The target is the putative catalytic core domain of a MazG NTP pyrophosphohydrolase from Streptomyces. Its site spans helices and loops, with many acidic side chains set among small nonpolar patches.

Target sequence: MVSRPPENWRVWMAQVARDVEAGILEPDCDGATEMYPESLLRATDSALEAFEAEVRGLLEPTDDEVLGAVARVVLALNAVDGDASHGGAGYCTEEREQLCEYIDLTLGEHGVDVAPLAGRRGIDRAEITDAWRDW

The starting minibinder, 63 residues long: GELTPSQMKIFLTTKLKLMFFFREIDKKTDKRVSATEVRETRENQRAYIDAVLAIVYEKLIAQ

The predicted pose of the binder on its target:
């Protein structure tokens, strides 16, 4: 039941816009409302939805099957981040942290013990996406 | 010492502008950094923002 990161980003942009309109923030803060164009949000949602569906379909998966699902979502997000149709928008440090955390949480919600899997591969749990990530 | 609405506006605007500043720096950073390095970068950014906001707060209260 955790919100996808793009939903949180939409809510944040809307809140900044309301705060500027209400005089809580200076008007020159309105650049925040353009930080995540709708095309980026939809493409990110689509990648995460596909990952969620794939993970839901895993039945007692091997480590390779889990990491295959991780690789596919990470590669999809590479493509989203590199897509010029988003006007140069992409993932910065905060989005990277949130997306990596969401992938880990999605696995855990579907019964994958991520820490033991990472241990078997000789990597830190936080690094489970690193092999493929280019965002 | 509580901030007035006008002082709070300065404080909150400063916080958001610091976030924009770090976003511009992030755009210039090598994207193939590890998840551990990403976490450390975020921790350093948060510490910097907190330090600057503490200074801003002290200056606003002193008025």
């Amino acid at each position: 039941m955790v919100s996808r990161p793009p939903e949180n980003w939409r809510v944040w942009m809307a809140q900044v816009a309301r705060d500027v309109e209400a005089g809580i923030l200076e008007p020159d803060c309105d650049g925040a409302t353009e930080m995540y164009p709708e095309s980026l949000l939809r493409a990110t949602d689509s990648a995460l939805e596909a990952f969620e569906a794939e993970v839901r379909g895993l039945l007692e998966p091997t480590d390779d099957e889990v990491l295959g699902a991780v690789a596919r979502v990470v590669l999809a997000l590479n493509a989203v981040d590199g897509d010029a149709s988003h006007g140069g928008a992409g993932y910065c440090t905060e989005e990277r942290e949130q997306l990596c955390e969401y992938i880990d949480l999605t696995l855990g919600e579907h019964g994958v013990d991520v820490a033991p899997l990472a241990g078997r591969r000789g990597i830190d749990r936080a690094e489970i996406t690193d092999a493929w990530r280019d965002w | 010492g509580e901030l007035t609405p006008s002082q709070m506006k300065i404080f909150l605007t400063t916080k958001l502008k610091l976030m924009f500043f770090f976003r511009e720096i992030d755009k210039k950073t090598d994207k193939r950094v590890s998840a551990t390095e990403v976490r450390e970068t975020r921790e350093n950014q948060r510490a910097y923002i907190d330090a600057v906001l503490a200074i801003v707060y002290e200056k606003l209260i002193a008025q």

Every structure here, and every rise or fall in binding, comes from computation and has not been checked by experiment. Each round makes replacements in the binder and is compared with the reference, the best design so far.

## Round 1

What follows from M to L at position 19, A to V at 35 and Y to F at 48? Computed binding holds level, and none is kept. Valine adds a contact with target C100, but neither L19 nor F48 touches the target steadily.

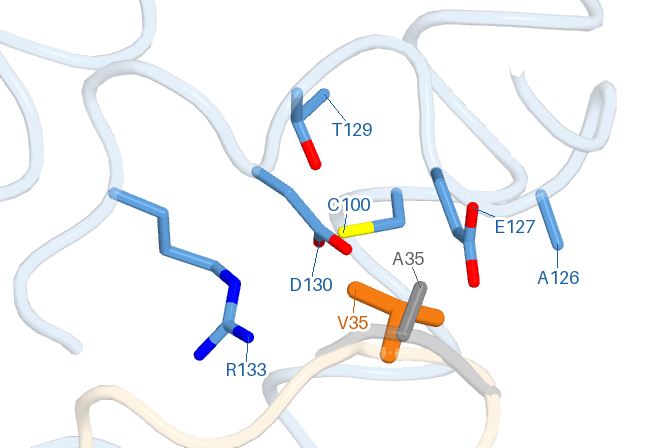
A to V at position 35 near target C100, A126 and D130, with the old side chain gray, the new one orange and target residues blue. Dashes in these pictures mark polar contacts in a single prediction; the text counts only contacts that most of the models share.

## Round 2

How does R to Y at position 23 fare? It comes out behind in the prediction and is dropped. On the binder's first helix, either residue rests against target M35 and C92. Only arginine also forms a salt bridge with target E95 and a hydrogen bond to the G90 backbone, which probably explains the difference.

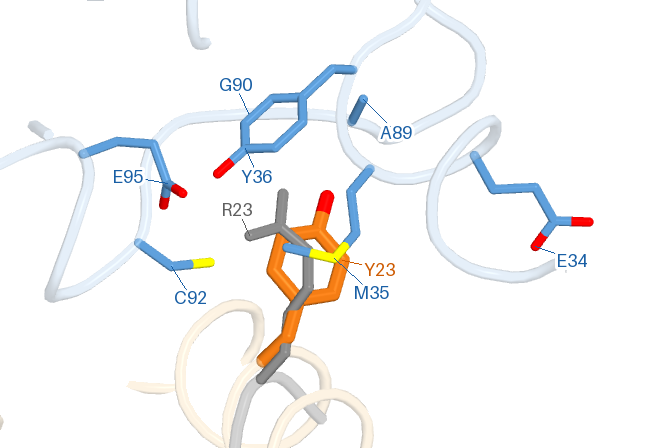
R to Y at position 23 near target M35, G90, C92 and E95.

## Round 3

What about R to M at position 23, R to N at 32 and R to Q at 42? Computed binding goes down sharply, and the reference stands. These arginines paired with target acids: R23 with E95, R32 with D134, and R42 with E94 and E97. Losing that charge is a plausible cause, but the variant cannot be placed reliably, so its contacts are unknown.

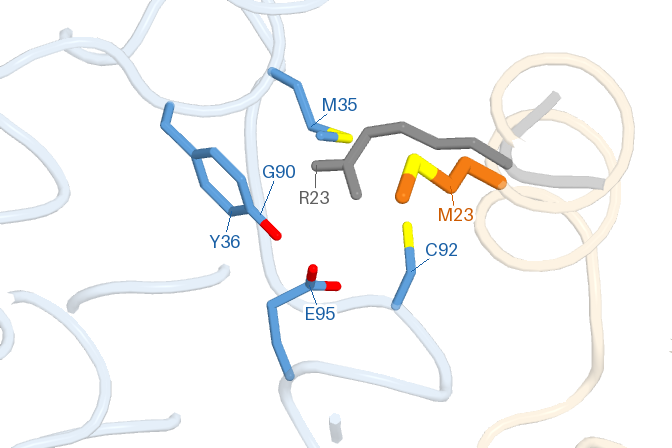
R to M at position 23, with target M35, C92 and E95.

## Round 4

Does T to S at position 13 matter? Computed binding goes up, and this becomes the reference. Serine keeps the first helix's hydrogen bond to the backbone of target E26 but, lacking a methyl group, no longer touches target C29. Meanwhile, the salt bridge to E26 passes from binder K9 to K17. The smaller residue may allow a better pairing.

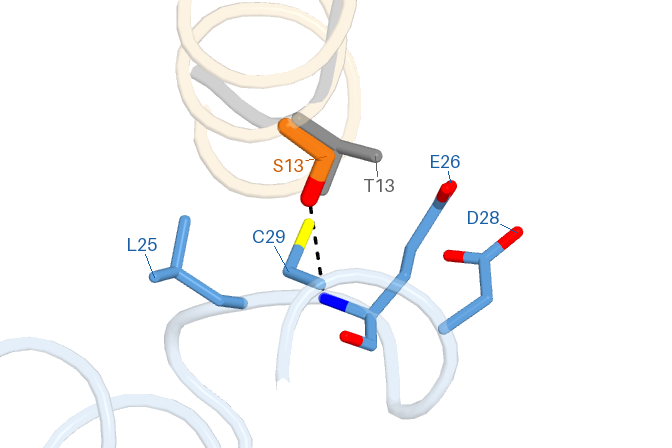
T to S at position 13 near target E26 and C29.

## Round 5

What does Q to R at position 45 do? It comes out ahead in the prediction and is carried forward. Glutamine had no steady partner, whereas arginine reaches from the second helix to hydrogen-bond with target T93. Binder R39 and R42 gain salt bridges to target E97 and E101, although some packing is lost elsewhere. Positive charge seems to suit this acidic stretch.

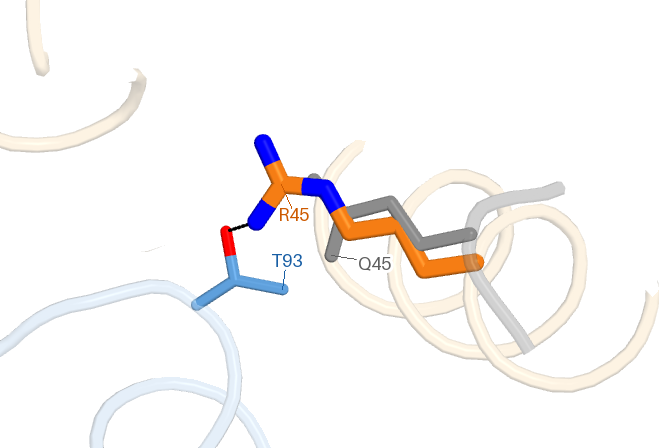
Q to R at position 45 near target T93.

## Round 6

And F to M at position 20? Predicted binding is about the same, so phenylalanine stays. Methionine still lies against target A32 and M35, though it loses C29, and binder L16 picks up A32. This patch apparently does not require a ring.

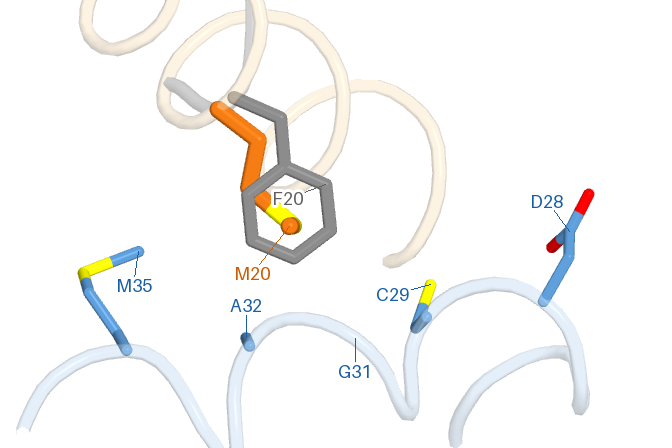
F to M at position 20 near target C29, A32 and M35.

## Round 7

What happens with Y to F at position 48 alone? The prediction is a tie, and the reference stands. Neither ring makes lasting contact with the target, so the hydroxyl probably contributes little to the interface.

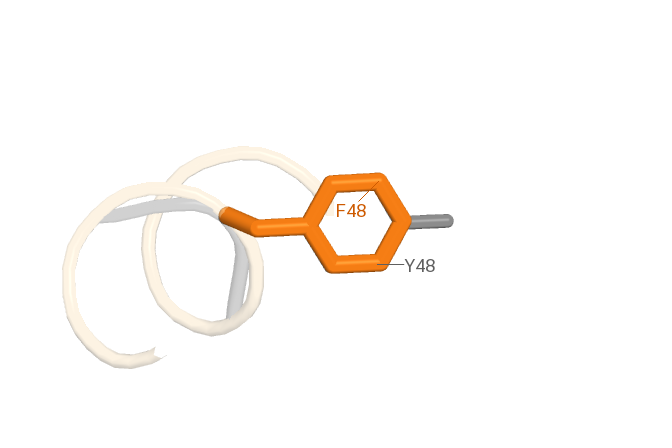
Y to F at position 48, with no target residue close enough to draw.

## Round 8

Where does A to G at position 35 leave the design? Computed binding barely moves, and alanine is retained. The hydrogen bond to target D130 uses the binder's backbone, so it survives removal of the side chain.

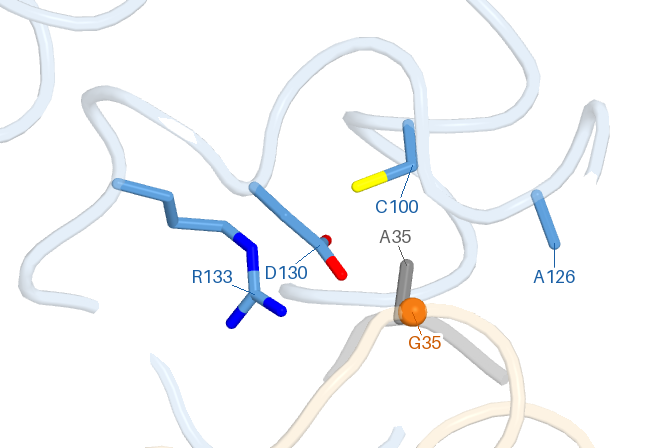
A to G at position 35 near target D130.

## Round 9

What comes of K to L at position 17, R to V at 42 and R to M at 45? The design falls far behind in the prediction and is discarded. Leucine touches target D28 and C29 but gives up salt bridges to E26 and D28. Valine touches target T93 but loses the bridges to E94 and E101, and methionine loses the hydrogen bond to T93. Nonpolar contact seems a poor substitute for these polar links, though no single replacement can be blamed.

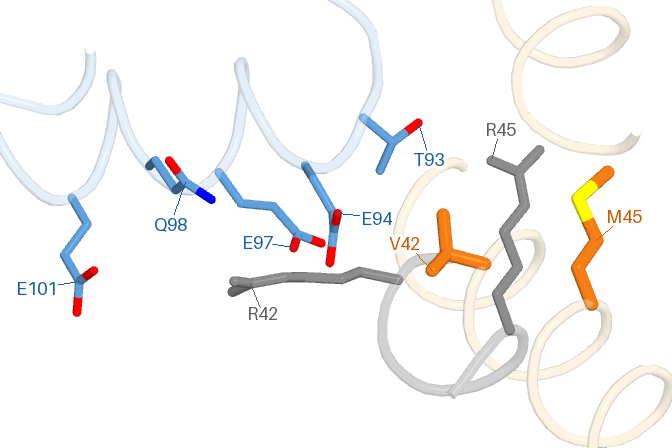
R to V at position 42 and R to M at 45 near target T93, E94 and E101.

## Round 10

How about K to H at position 9? Computed binding drops steeply, so lysine stays. Lysine lies along the target loop from G23 to E26. Histidine still touches L25 and E26 there and forms hydrogen bonds to the G23 and I24 backbones. These contacts do not explain so large a loss.

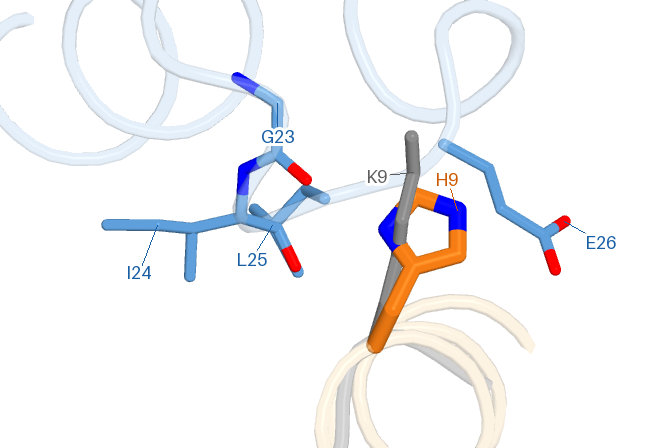
K to H at position 9 near target G23, I24, L25 and E26.

## Round 11

What does S to T at position 13 bring? Computed binding goes down, and serine is kept. The contact with target C29 returns, and the salt bridge to target E26 moves back from binder K17 to K9. This mirrors round 4 and supports the idea that the methyl group encourages a poorer arrangement.

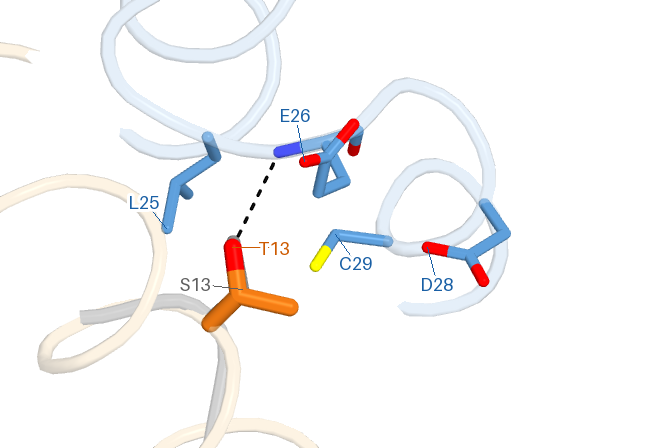
S to T at position 13 near target E26 and C29.

## Round 12

How does R to N at position 45 compare? It comes out behind in the prediction and is set aside. The hydrogen bond to target T93 disappears, as does the bridge from binder R39 to target E97. Despite new contacts elsewhere, asparagine probably lacks the reach or charge for this position.

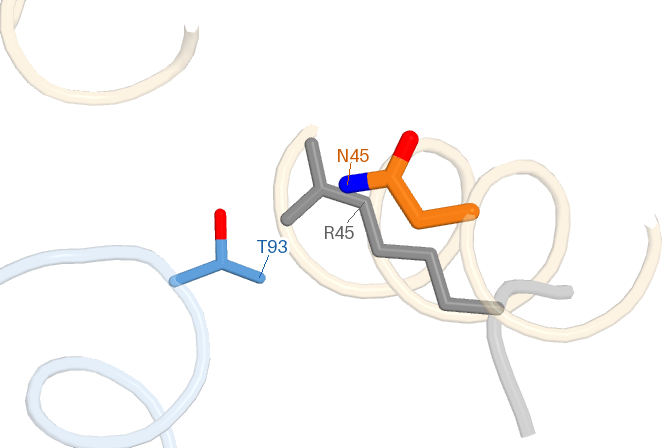
R to N at position 45 near target T93.

## Round 13

What results from K to E at position 15, F to M at 20 and A to M at 35? Computed binding goes up, and all three enter the reference. Binder M35 keeps the backbone bond to target D130 and adds packing against target R96, E97, C100 and R133. Binder M20 touches target G31 and A32, where phenylalanine touched C29, A32 and M35. Position 15 has no steady partner before or after.

The new packing at position 35 is an appealing explanation, since the replacement at 20 was neutral alone, but no variant isolates it.

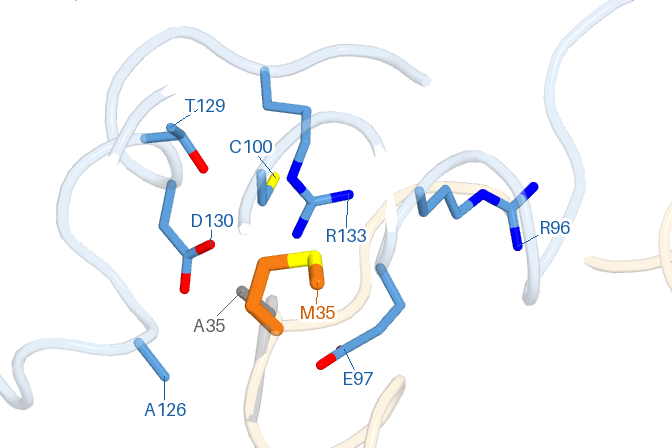
A to M at position 35 near target R96, E97, C100 and R133.

## Round 14

Does K to R at position 17 change anything? Predicted binding stays level, and lysine remains. Arginine loses a contact with target C29 but keeps both salt bridges to E26 and D28, suggesting that either positive side chain serves.

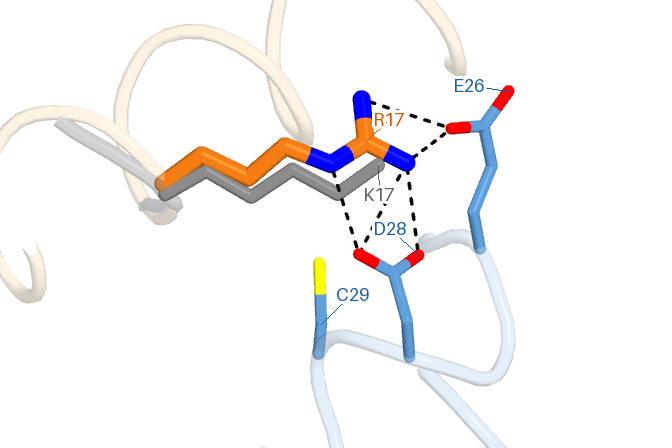
K to R at position 17 near target E26, D28 and C29.

## Round 15

And R to K at position 32, in the binder's loop? The two come out about even in the prediction, so arginine stays. Lysine forms a salt bridge with target D134, which arginine only grazes in the reference. An extra charge pair evidently need not improve the modelled result.

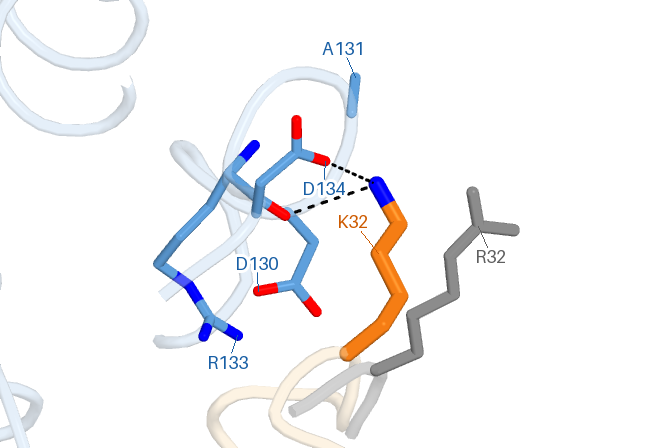
R to K at position 32 near target D134.

## Round 16

What is the effect of V to L at position 38? Computed binding goes down, and valine is retained. From the second helix, valine touches target T93 and R96, while leucine touches only R96. Binder R42 also switches its salt bridge from target E94 to E97. The longer side chain may fit this spot less well.

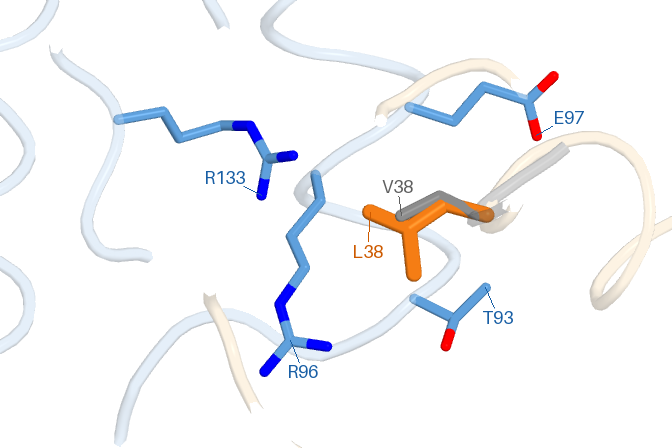
V to L at position 38 near target T93 and R96.

## Round 17

What do K to R at position 27, S to E at 34 and R to F at 42 do together? They come out far behind in the prediction and are not kept. Where lysine only brushed target C92, arginine bridges to target D81 and makes backbone hydrogen bonds there and at G88, A89 and Y91. However, binder E34 loses serine's faint contacts, F42 loses arginine's hold on target T93, E94 and E97, and the binder shifts position. Removing R42 or placing a negative charge near target E127 and D130 could be responsible, but the effects cannot be separated.

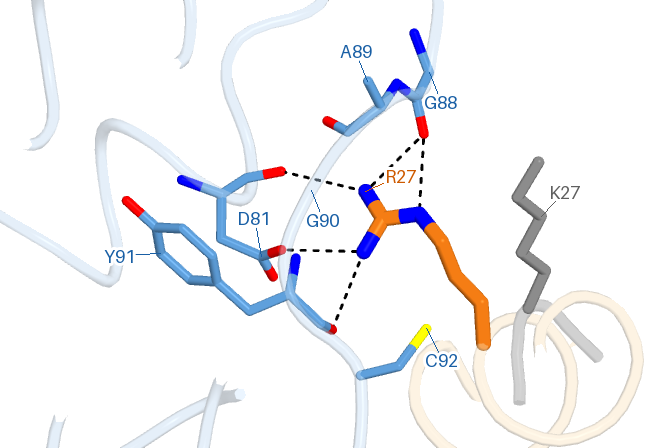
K to R at position 27 near target D81, G88, A89 and Y91.

## What the target wants

The best design is the one from round 13, far ahead of the start in predicted binding. It carries S13, E15, M20, M35 and R45.

Its sequence: GELTPSQMKIFLSTELKLMMFFREIDKKTDKRVSMTEVRETRENRRAYIDAVLAIVYEKLIAQ

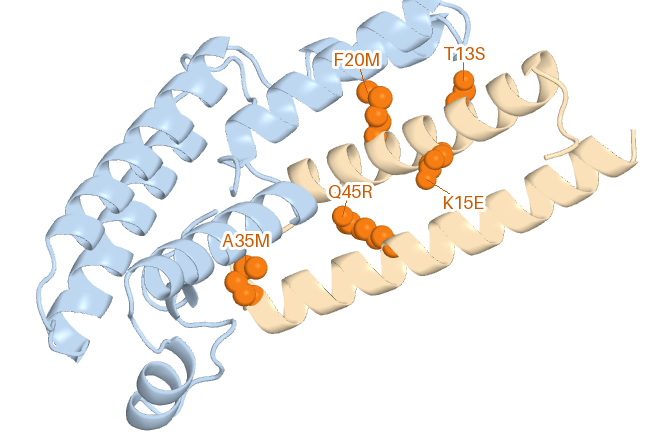
The final complex, with the target pale blue, the binder pale orange and side chains that differ from the start as orange spheres.

The predictions favor long, positive side chains facing this acidic site: lysine or arginine at binder position 17, and arginine at 23 and 45. Arginine at 42 probably belongs with them, although it was only replaced alongside other residues. Beside the target's E26 loop, they favor lysine over histidine at 9 and serine over threonine at 13.

For packing, they favor valine over leucine at 38 and accept phenylalanine or methionine at 20. Position 35 tolerates small residues and may benefit from methionine. Binder L16 and D26 also sit in the modelled interface but were never varied, while the conservative replacements at 32 and 48 matter little. Above all, the predictions argue against trading the interface's positive residues for neutral ones, even when new contacts appear in return.